The target was a DUF6438 domain-containing protein from Flavobacteriaceae.

Target sequence: MKKLICMSLILLYGSCAAQKEVLLDNQNLKFGLSKTRCLGKCPVYHFKVYENGDMVYHGIENVDKEGTHMLKLSSAEMEELEQAFTKIGFKSLELPRKGVIRDMPFTILTFEGKKLRYQPGGSTKELKNLVLRIEEMIVGKIGV

Starting nanobody binder, numbered sequentially along its chain: EVQLVESGGGLVQAGGSLRLSCVASGIDVLFDDLAWYRQPPGNERDWVATIELGSIKYADSVKGRFTVSRDNAKNTLYLQMNSLEPEDTATYYCWDDDNEIWGQGTLVTVSS

Predicted starting complex, target first:
């Protein structure tokens, strides 16, 4: 597409740069893993994957890579994540009551509109394995 | 040490506008799932709007009148309120869904 045609599409449909912003603003989150701050040395980051395969990793603190990293997952990688969540029945999982423990981090997992949030001691073996699998994919994608 | 501090509330006449601010520390406002709630006098907190990376949603009662935005350089969440009505009178709260933390609230009073 010529530069002038792309600029004309900006006025009617958006530019390549504006199209990136629109896609991110109009995309449903498909997979998520976030870890929040604690009192101590806890990794703090967001990992977000959208339905179109866009991946955003944002490393904040106590992580090997800080800052925002934007990549694209392959369809095989998207299927790998989907199978990891569906294998443990994530959408039907219920965690027992939670009392918020002050100064401890949350682990937050999202799959197709369902969010699970827990602190250390509130996990299951299946959720721990899911988190480890996702973290291995992150390492593979951003090269930590 | 995550904190949310709201400001910008006050008295305004019906039809007027206000902008509320929520200054955050200990988080990144671009990446946390954040929300505005309000508590009318003598009532429970009601959801107003949610902002997530790539998604903004509004309660039907405020859609078209209220706008949420973020200033990443100032680590601040905003609520622009236009066409205010007496029914918008409430204490407005900022909420961080990731950390499950409220701000202290800021009072908005809309007079006839």
């Amino acid at each position: 597409m010529k530069k002038l045609i792309c600029m004309s599409l900006i006025l009617l449909y958006g530019s390549c740069a504006a199209q990136k912003e629109v896609l991110l603003d109009n995309q449903n989150l498909k997979f998520g893993l976030s870890k929040t701050r604690c009192l101590g040395k806890c990794p703090v980051y967001h990992f977000k994957v959208y339905e179109n395969g866009d991946m955003v990793y944002h490393g904040i603190e106590n992580v090997d890579k800080e800052g925002t990293h934007m990549l694209k997952l392959s369809s095989a990688e998207m299927e790998e994540l989907e199978q990891a969540f569906t294998k443990i029945g994530f959408k039907s999982l219920e965690l027992p009551r939670k009392g918020v423990i002050r100064d401890m981090p949350f682990t937050i997992l999202t799959f197709e509109g369902k969010k699970l949030r827990y602190q250390p001691g509130g996990s299951t073996k299946e959720l721990k394995n899911l988190v480890l699998r996702i973290e291995e994919m992150i390492v593979g994608k951003i090269g930590v | 040490e995550v904190q949310l501090v709201e400001s910008g509330g006050g008295l305004v006449q019906a039809g007027g506008s206000l902008r509320l601010s929520c200054v955050a520390s200990g988080i990144d406002v671009l990446f946390d799932d954040l929300a505005w709630y309000r508590q009318p006098p003598g009532n429970e907190r009601d959801w107003v709007a949610t902002i997530e990376l790539g998604s903004i949603k509004y309660a039907d009662s405020v859609k078209g009148r209220f706008t949420v935005s973020r200033d990443n350089a100032k680590n601040t969440l905003y609520l622009q309120m236009n066409s205010l009505e007496p029914e918008d009178t409430a204490t407005y709260y900022c909420w961080d869904d990731d950390n499950e933390i409220w701000g202290q609230g800021t009072l908005v009073t809309v007079s006839s």

All structures and effects on binding described here were predicted by computation, and none was measured.

## Gly26→Glu and Asp98→Glu

Taken together, the binder changes Gly26→Glu in CDR1 and Asp98→Glu in CDR3 were predicted to disfavor binding. In the starting design, the backbone of Gly26 hydrogen-bonded to target Arg37, and Asp98 rested against target Ile108. The variant could not be placed reliably on the target, and neither change could be blamed separately. The starting design remained the parent sequence, the one on which further changes were made.

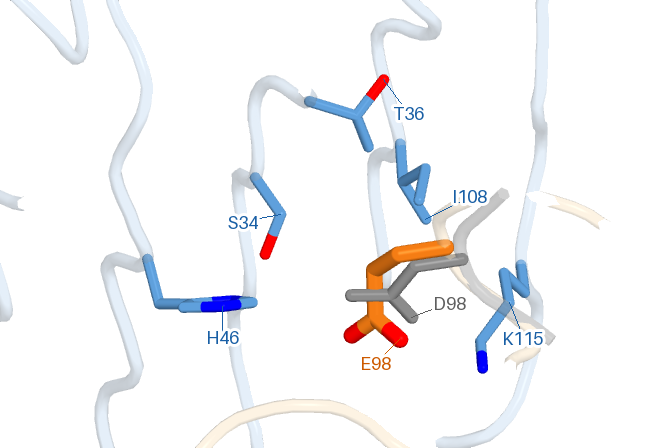
Asp98→Glu near target Ile108 and Lys115, with the old side chain in gray, the new one in orange and target residues in blue. Only one of the repeated predictions is pictured each time, with dashes for its possible hydrogen bonds; the text follows the consensus of the predictions, so the two can differ.

## Glu100→Leu

Binding to the target after Glu100→Leu in CDR3 was predicted to improve. Glu100 had lain against target Phe106 and Arg117, forming a salt bridge with the latter. Leucine gave up the bridge but kept both packing contacts, which suggested that a nonpolar side chain suited the aromatic ring and the arginine's aliphatic stem better than a carboxylate did. This variant became the parent sequence.

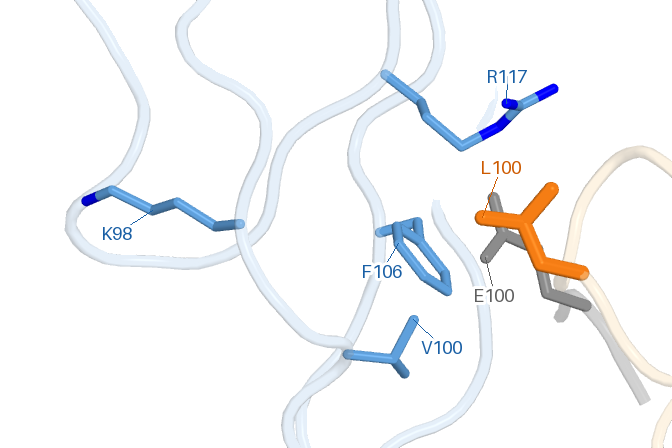
Glu100→Leu beside target Phe106 and Arg117.

## Asp98→Phe

The Asp98→Phe change hurt predicted binding and was discarded. In the parent sequence, Asp98 touched target Ile108 and paired with the charge of Lys115. The phenyl ring instead met target Ser34, Lys35, Thr36, Val44 and His46. Meanwhile, binder Gly26 and Asp28 lost their hydrogen bonds to target Arg37 and His58, and binder Asn99 lost contact with target Thr36. The new packing apparently did not repay these losses.

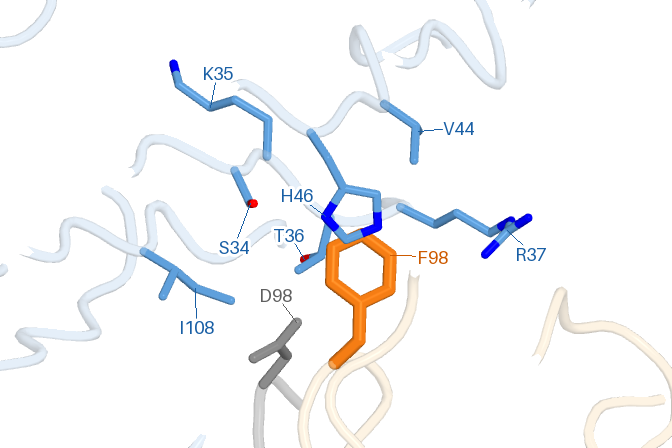
Asp98→Phe among target Ser34, Thr36, Val44, His46 and Ile108.

## Asp97→Ser

Taken on its own, Asp97→Ser in CDR3 appeared to disfavor binding in the model. Asp97 had formed salt bridges with target Lys115 and Arg117. Serine kept the backbone hydrogen bond to Arg117 and hydrogen-bonded to Lys115, but a neutral hydroxyl was probably a poor substitute for the charge pairing. The parent sequence retained aspartate.

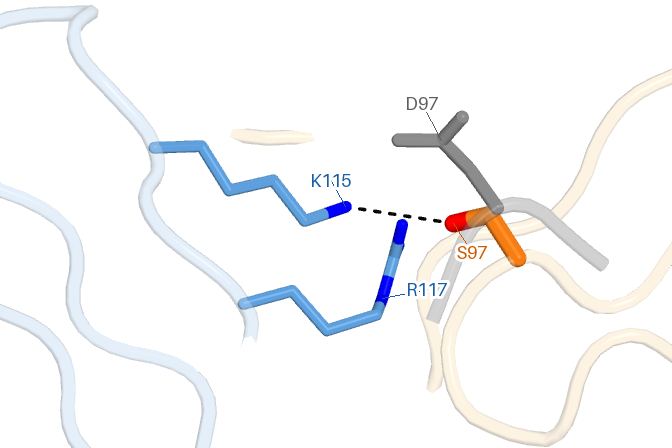
Asp97→Ser with target Lys115 and Arg117.

## Asp32→His and Asn99→Gln

After Asp32→His in CDR1 and Asn99→Gln in CDR3, computed binding to the target improved. His32 packed against target His46, to which the aspartate had hydrogen-bonded. Gln99, longer than asparagine by a methylene group, kept the contact with target Thr36 and also reached Phe106, while binder Leu100 gained contact with target Val100. Broader packing may have accounted for the gain, although neither change was tested alone. Both entered the parent sequence.

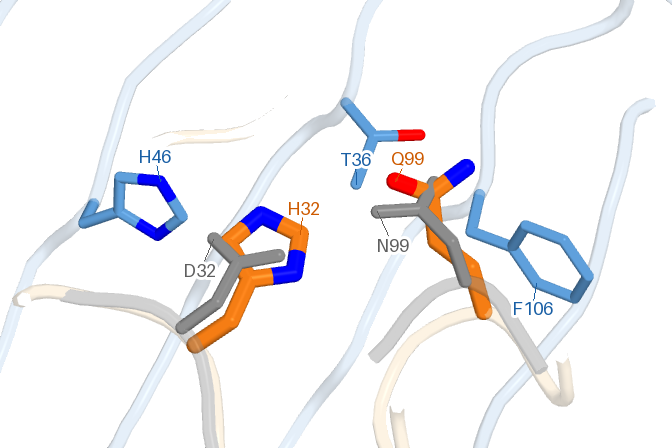
Asp32→His and Asn99→Gln with target Thr36, His46 and Phe106.

## Asp98→Gly

The Asp98→Gly change was predicted to hurt binding severely and was not kept. It removed the side chain that had touched target Ile108 and bridged to Lys115, and no dependable pose emerged. The loss of those interactions, perhaps together with greater flexibility in CDR3, was a plausible cause.

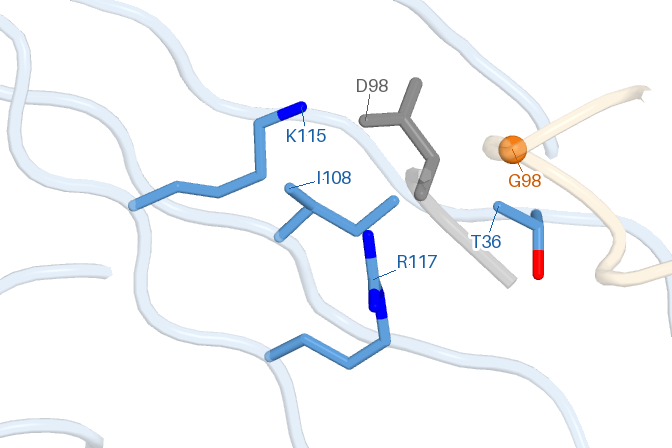
Asp98→Gly near target Thr36, Ile108 and Lys115.

## Asp97→Pro

By itself, Asp97→Pro appeared to disfavor modelled binding strongly, and the parent sequence stood. Proline could not reproduce the salt bridges to target Lys115 and Arg117, and its ring may have disturbed the backbone that hydrogen-bonded to Arg117. This remained an inference, because the variant's position on the target was uncertain.

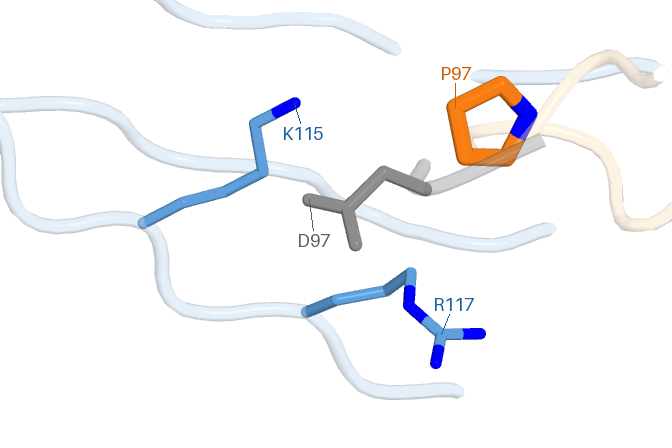
Asp97→Pro beside target Lys115 and Arg117.

## Leu53→Phe and Gln99→Gly

Binding after Leu53→Phe in CDR2 and Gln99→Gly in CDR3 was predicted to fall sharply. Leu53 had contacted target Val22 and Lys48, with a backbone hydrogen bond to Tyr50, while Gln99 lay against target Thr36 and Phe106. No reliable complex was obtained, so the effect of added bulk in one loop could not be separated from that of a missing side chain in the other. Neither change was retained.

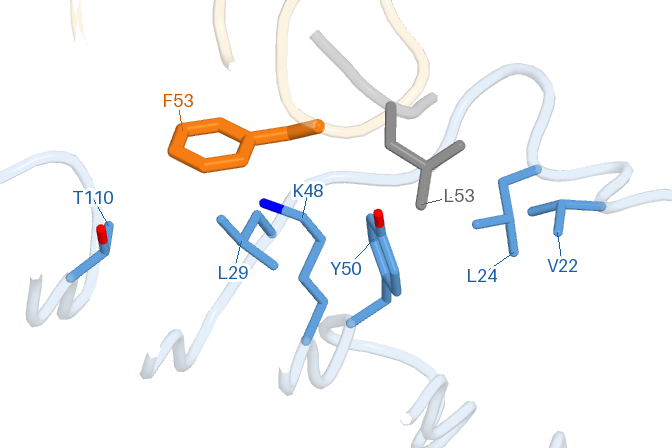
Leu53→Phe, with the variant superimposed on the parent sequence's pose, near target Val22, Lys48 and Tyr50.

## Gly54→Asn

The Gly54→Asn change in CDR2 greatly hurt computed binding and was dropped. Gly54 had only grazed target loop residues Leu24, Asn26 and Gln27, and the asparagine variant had no well-defined placement. These sparse contacts did not explain so large a loss.

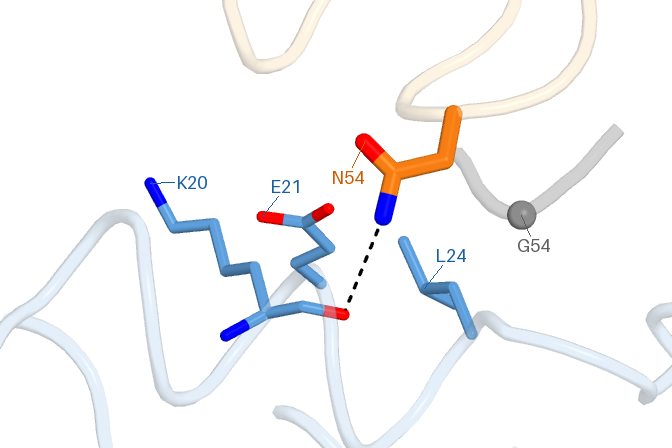
Gly54→Asn with target Lys20, Glu21 and Leu24.

## Ile27→Ala

Taken alone, Ile27→Ala in CDR1 was predicted to disfavor binding markedly. Ile27 had made only marginal contact with target Arg37, yet the alanine variant could not be positioned with confidence. The isoleucine may have supported the shape of its own loop, although the interface contacts could not establish this. It stayed in the parent sequence.

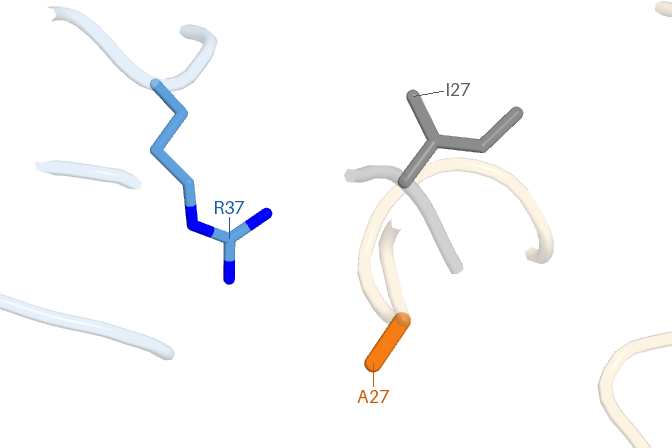
Ile27→Ala near target Arg37, with the variant overlaid on the parent sequence's pose.

## Phe31→Tyr

Modelled binding to the target after Phe31→Tyr in CDR1 was much reduced. Phe31 had packed against target His46 and His58 and made a backbone hydrogen bond to Lys48. Tyrosine added only a hydroxyl at the tip of the ring, which may have been poorly accommodated in that direction, but there was no trustworthy pose to confirm it. The change was rejected.

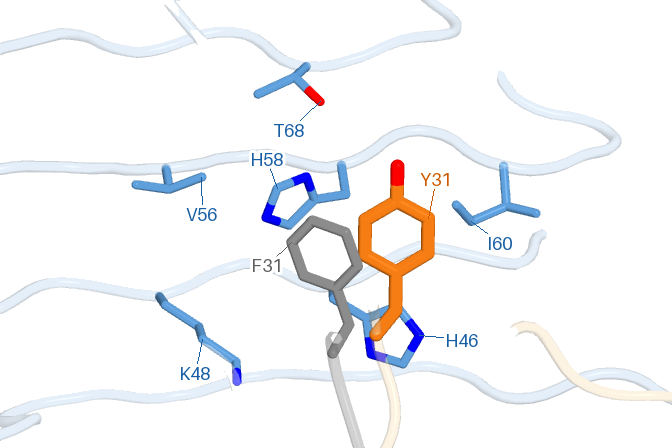
Phe31→Tyr among target His46, Lys48, Val56 and His58.

## Phe31→Trp

The Phe31→Trp change helped predicted binding and passed into the parent sequence. Tryptophan kept the packing against target His46 and His58 and extended it to Val56 and Thr68. It also hydrogen-bonded to His58, and its backbone bonded to His46 in place of Lys48. Elsewhere, binder Gln99 gained a hydrogen bond to target Thr36. The broad indole seemed to suit this face of the target's strands, implying that the difficulty with tyrosine lay in shape or placement of the polar group more than in size.

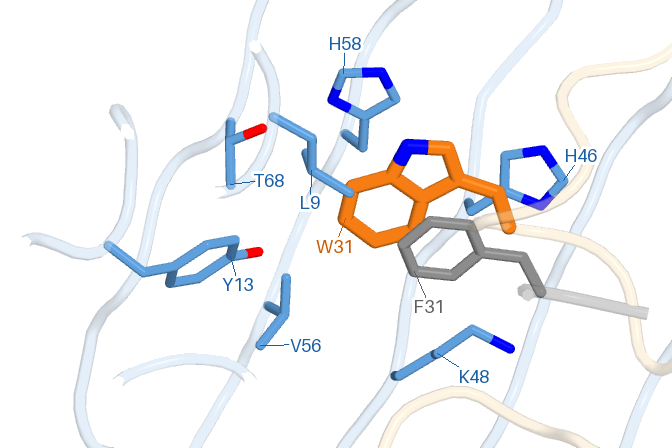
Phe31→Trp among target His46, Val56, His58 and Thr68.

## Asp98→Glu

Taken on its own, Asp98→Glu appeared to disfavor computed binding strongly. Glutamate still touched target Ile108 but lost the salt bridge to Lys115, and a contact gained between binder Leu100 and target Phe106 did not compensate. Since the charge was unchanged, the extra methylene probably carried the carboxylate out of position. The parent sequence kept Asp98.

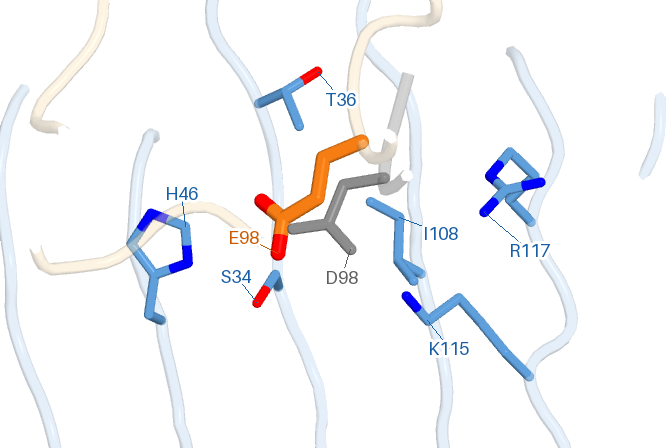
Asp98→Glu with target Ile108, Lys115 and Arg117.

## Asp97→Tyr

Binding to the target after Asp97→Tyr was expected to be far weaker, and the change was set aside. A bulky, neutral ring replaced the carboxylate that had paired with target Lys115 and Arg117. Losing those salt bridges without compensation was a likely cause, though the pose was too uncertain to assign new contacts.

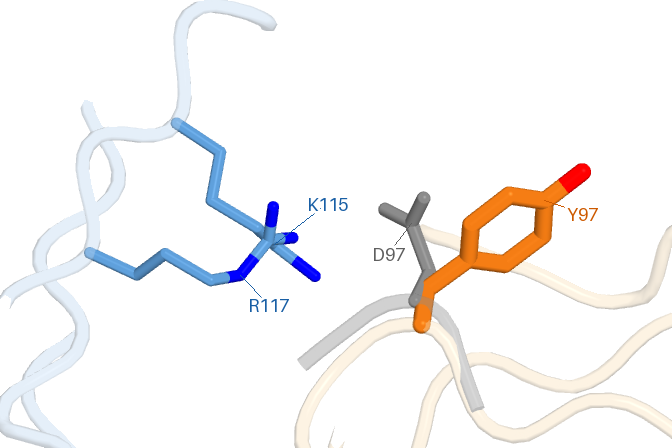
Asp97→Tyr next to target Lys115 and Arg117.

## Leu53→Glu

The Leu53→Glu change badly hurt modelled binding and was not adopted. Like leucine, glutamate lay against target Lys48; it added a salt bridge there and hydrogen-bonded to Tyr50, previously a partner of the leucine backbone. Binder Trp31 gained contact with target Lys48 but lost its backbone bond to His46. The contacts alone did not explain the size of the loss, although stripping water from the carboxylate may have cost more than the bridge returned.

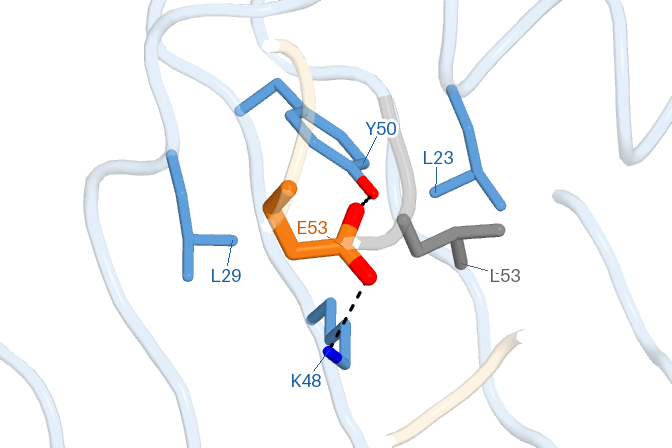
Leu53→Glu beside target Lys48 and Tyr50.

## Leu53→Phe and Gln99→Phe

In combination, Leu53→Phe and Gln99→Phe were predicted to disfavor binding heavily, leaving the parent sequence unchanged. Leu53 had engaged target Lys48 and Tyr50, and Gln99 had contacted target Thr36 and Phe106, with a hydrogen bond to Thr36 that a phenyl ring could not make. The variant gave no credible pose. Both pairs containing Leu53→Phe had fared poorly, which cast suspicion on it, but both had also removed Gln99.

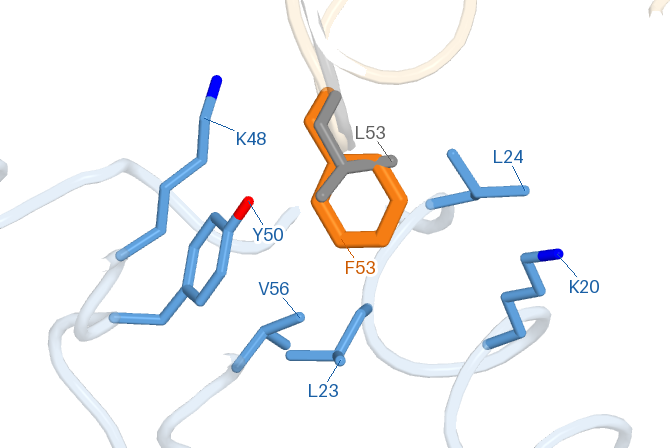
Leu53→Phe near target Leu23, Leu24, Lys48 and Tyr50.

## Gly54→Arg and Asp97→Arg

Predicted binding to the target after Gly54→Arg and Asp97→Arg improved, and both changes were kept. Gly54 had merely brushed target Leu24, Asp25, Gln27 and Tyr50. Arg54 packed against target Leu23, Gln27, Tyr50 and Asp54, formed salt bridges with target Asp25 and Asp54, and made backbone-to-backbone hydrogen bonds with Asp25 and Asn26. Binder Arg97 lost the aspartate's salt bridges but lay against target Lys115 and kept the backbone bond to Arg117.

The pose also shifted. Binder Trp31, Asp33 and Glu52 gained packing against target Lys48, Lys115 and Leu29, respectively, while binder Gly26, Trp31 and Leu53 lost their backbone bonds to target Arg37, His46 and Tyr50. At binder position 54, arginine offered a reach and positive charge that asparagine lacked, and this may have outweighed a cost at position 97. Neither change was isolated, however, so the gain belonged to the pair.

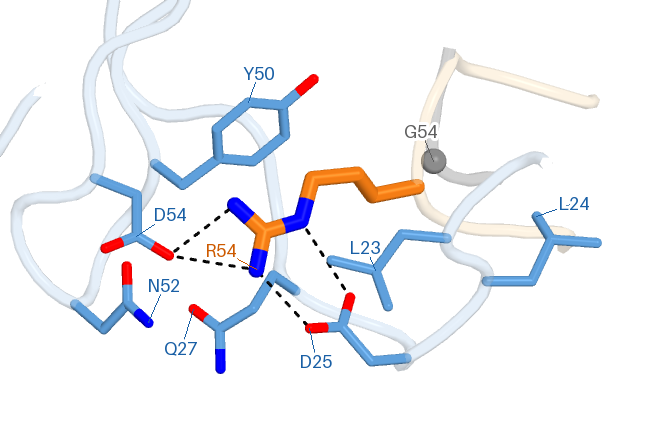
Gly54→Arg among target Leu23, Asp25, Gln27, Tyr50 and Asp54.

## The resulting design

The last variant was the best overall, with a confidently modelled interface and far better predicted binding than the starting design. It carried Phe31→Trp, Asp32→His, Gly54→Arg, Asp97→Arg, Asn99→Gln and Glu100→Leu.

Final sequence: EVQLVESGGGLVQAGGSLRLSCVASGIDVLWHDLAWYRQPPGNERDWVATIELRSIKYADSVKGRFTVSRDNAKNTLYLQMNSLEPEDTATYYCWDRDQLIWGQGTLVTVSS

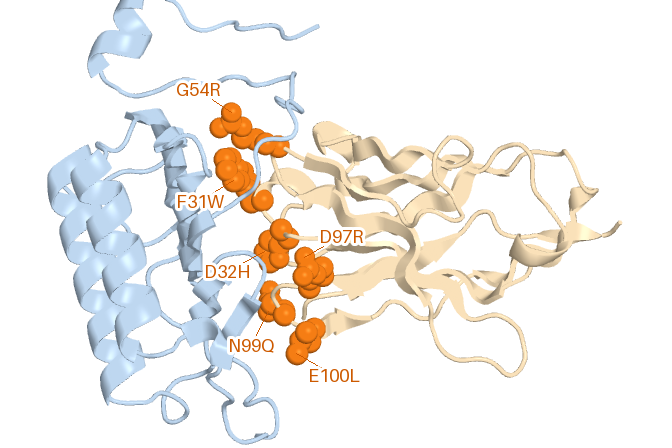
The final complex, with the target in pale blue, the binder in pale orange and side chains differing from the start as orange spheres.

The predictions favored a binder that engaged this target through all three CDRs. In CDR1, they preferred tryptophan at position 31, spread across target His46, Lys48, Val56, His58 and Thr68, while binder Asp33 paired with target Lys115. In CDR2, they favored nonpolar leucine at 53 and, as part of a paired change, a long, positive arginine at 54 facing target Asp25 and Asp54. Binder Glu52 bridged to target Lys48, and binder Ser55, Ile56 and Lys57 met the target loop from Leu24 to Asn28, although these positions were never varied. In CDR3, the preferences were a short acid at 98 for target Lys115 and leucine at 100 against target Arg117. Binder Gln99, introduced together with His32, spanned target Thr36 and Phe106.

The predictions argued against lengthening, enlarging or removing the side chain of binder Asp98, and against tyrosine at 31, alanine at 27, glutamate at 53 and asparagine at 54. Phenylalanine at 53 was disfavored when combined with replacement of Gln99. At position 97, aspartate outperformed serine, proline and tyrosine, and arginine was supported only alongside Arg54.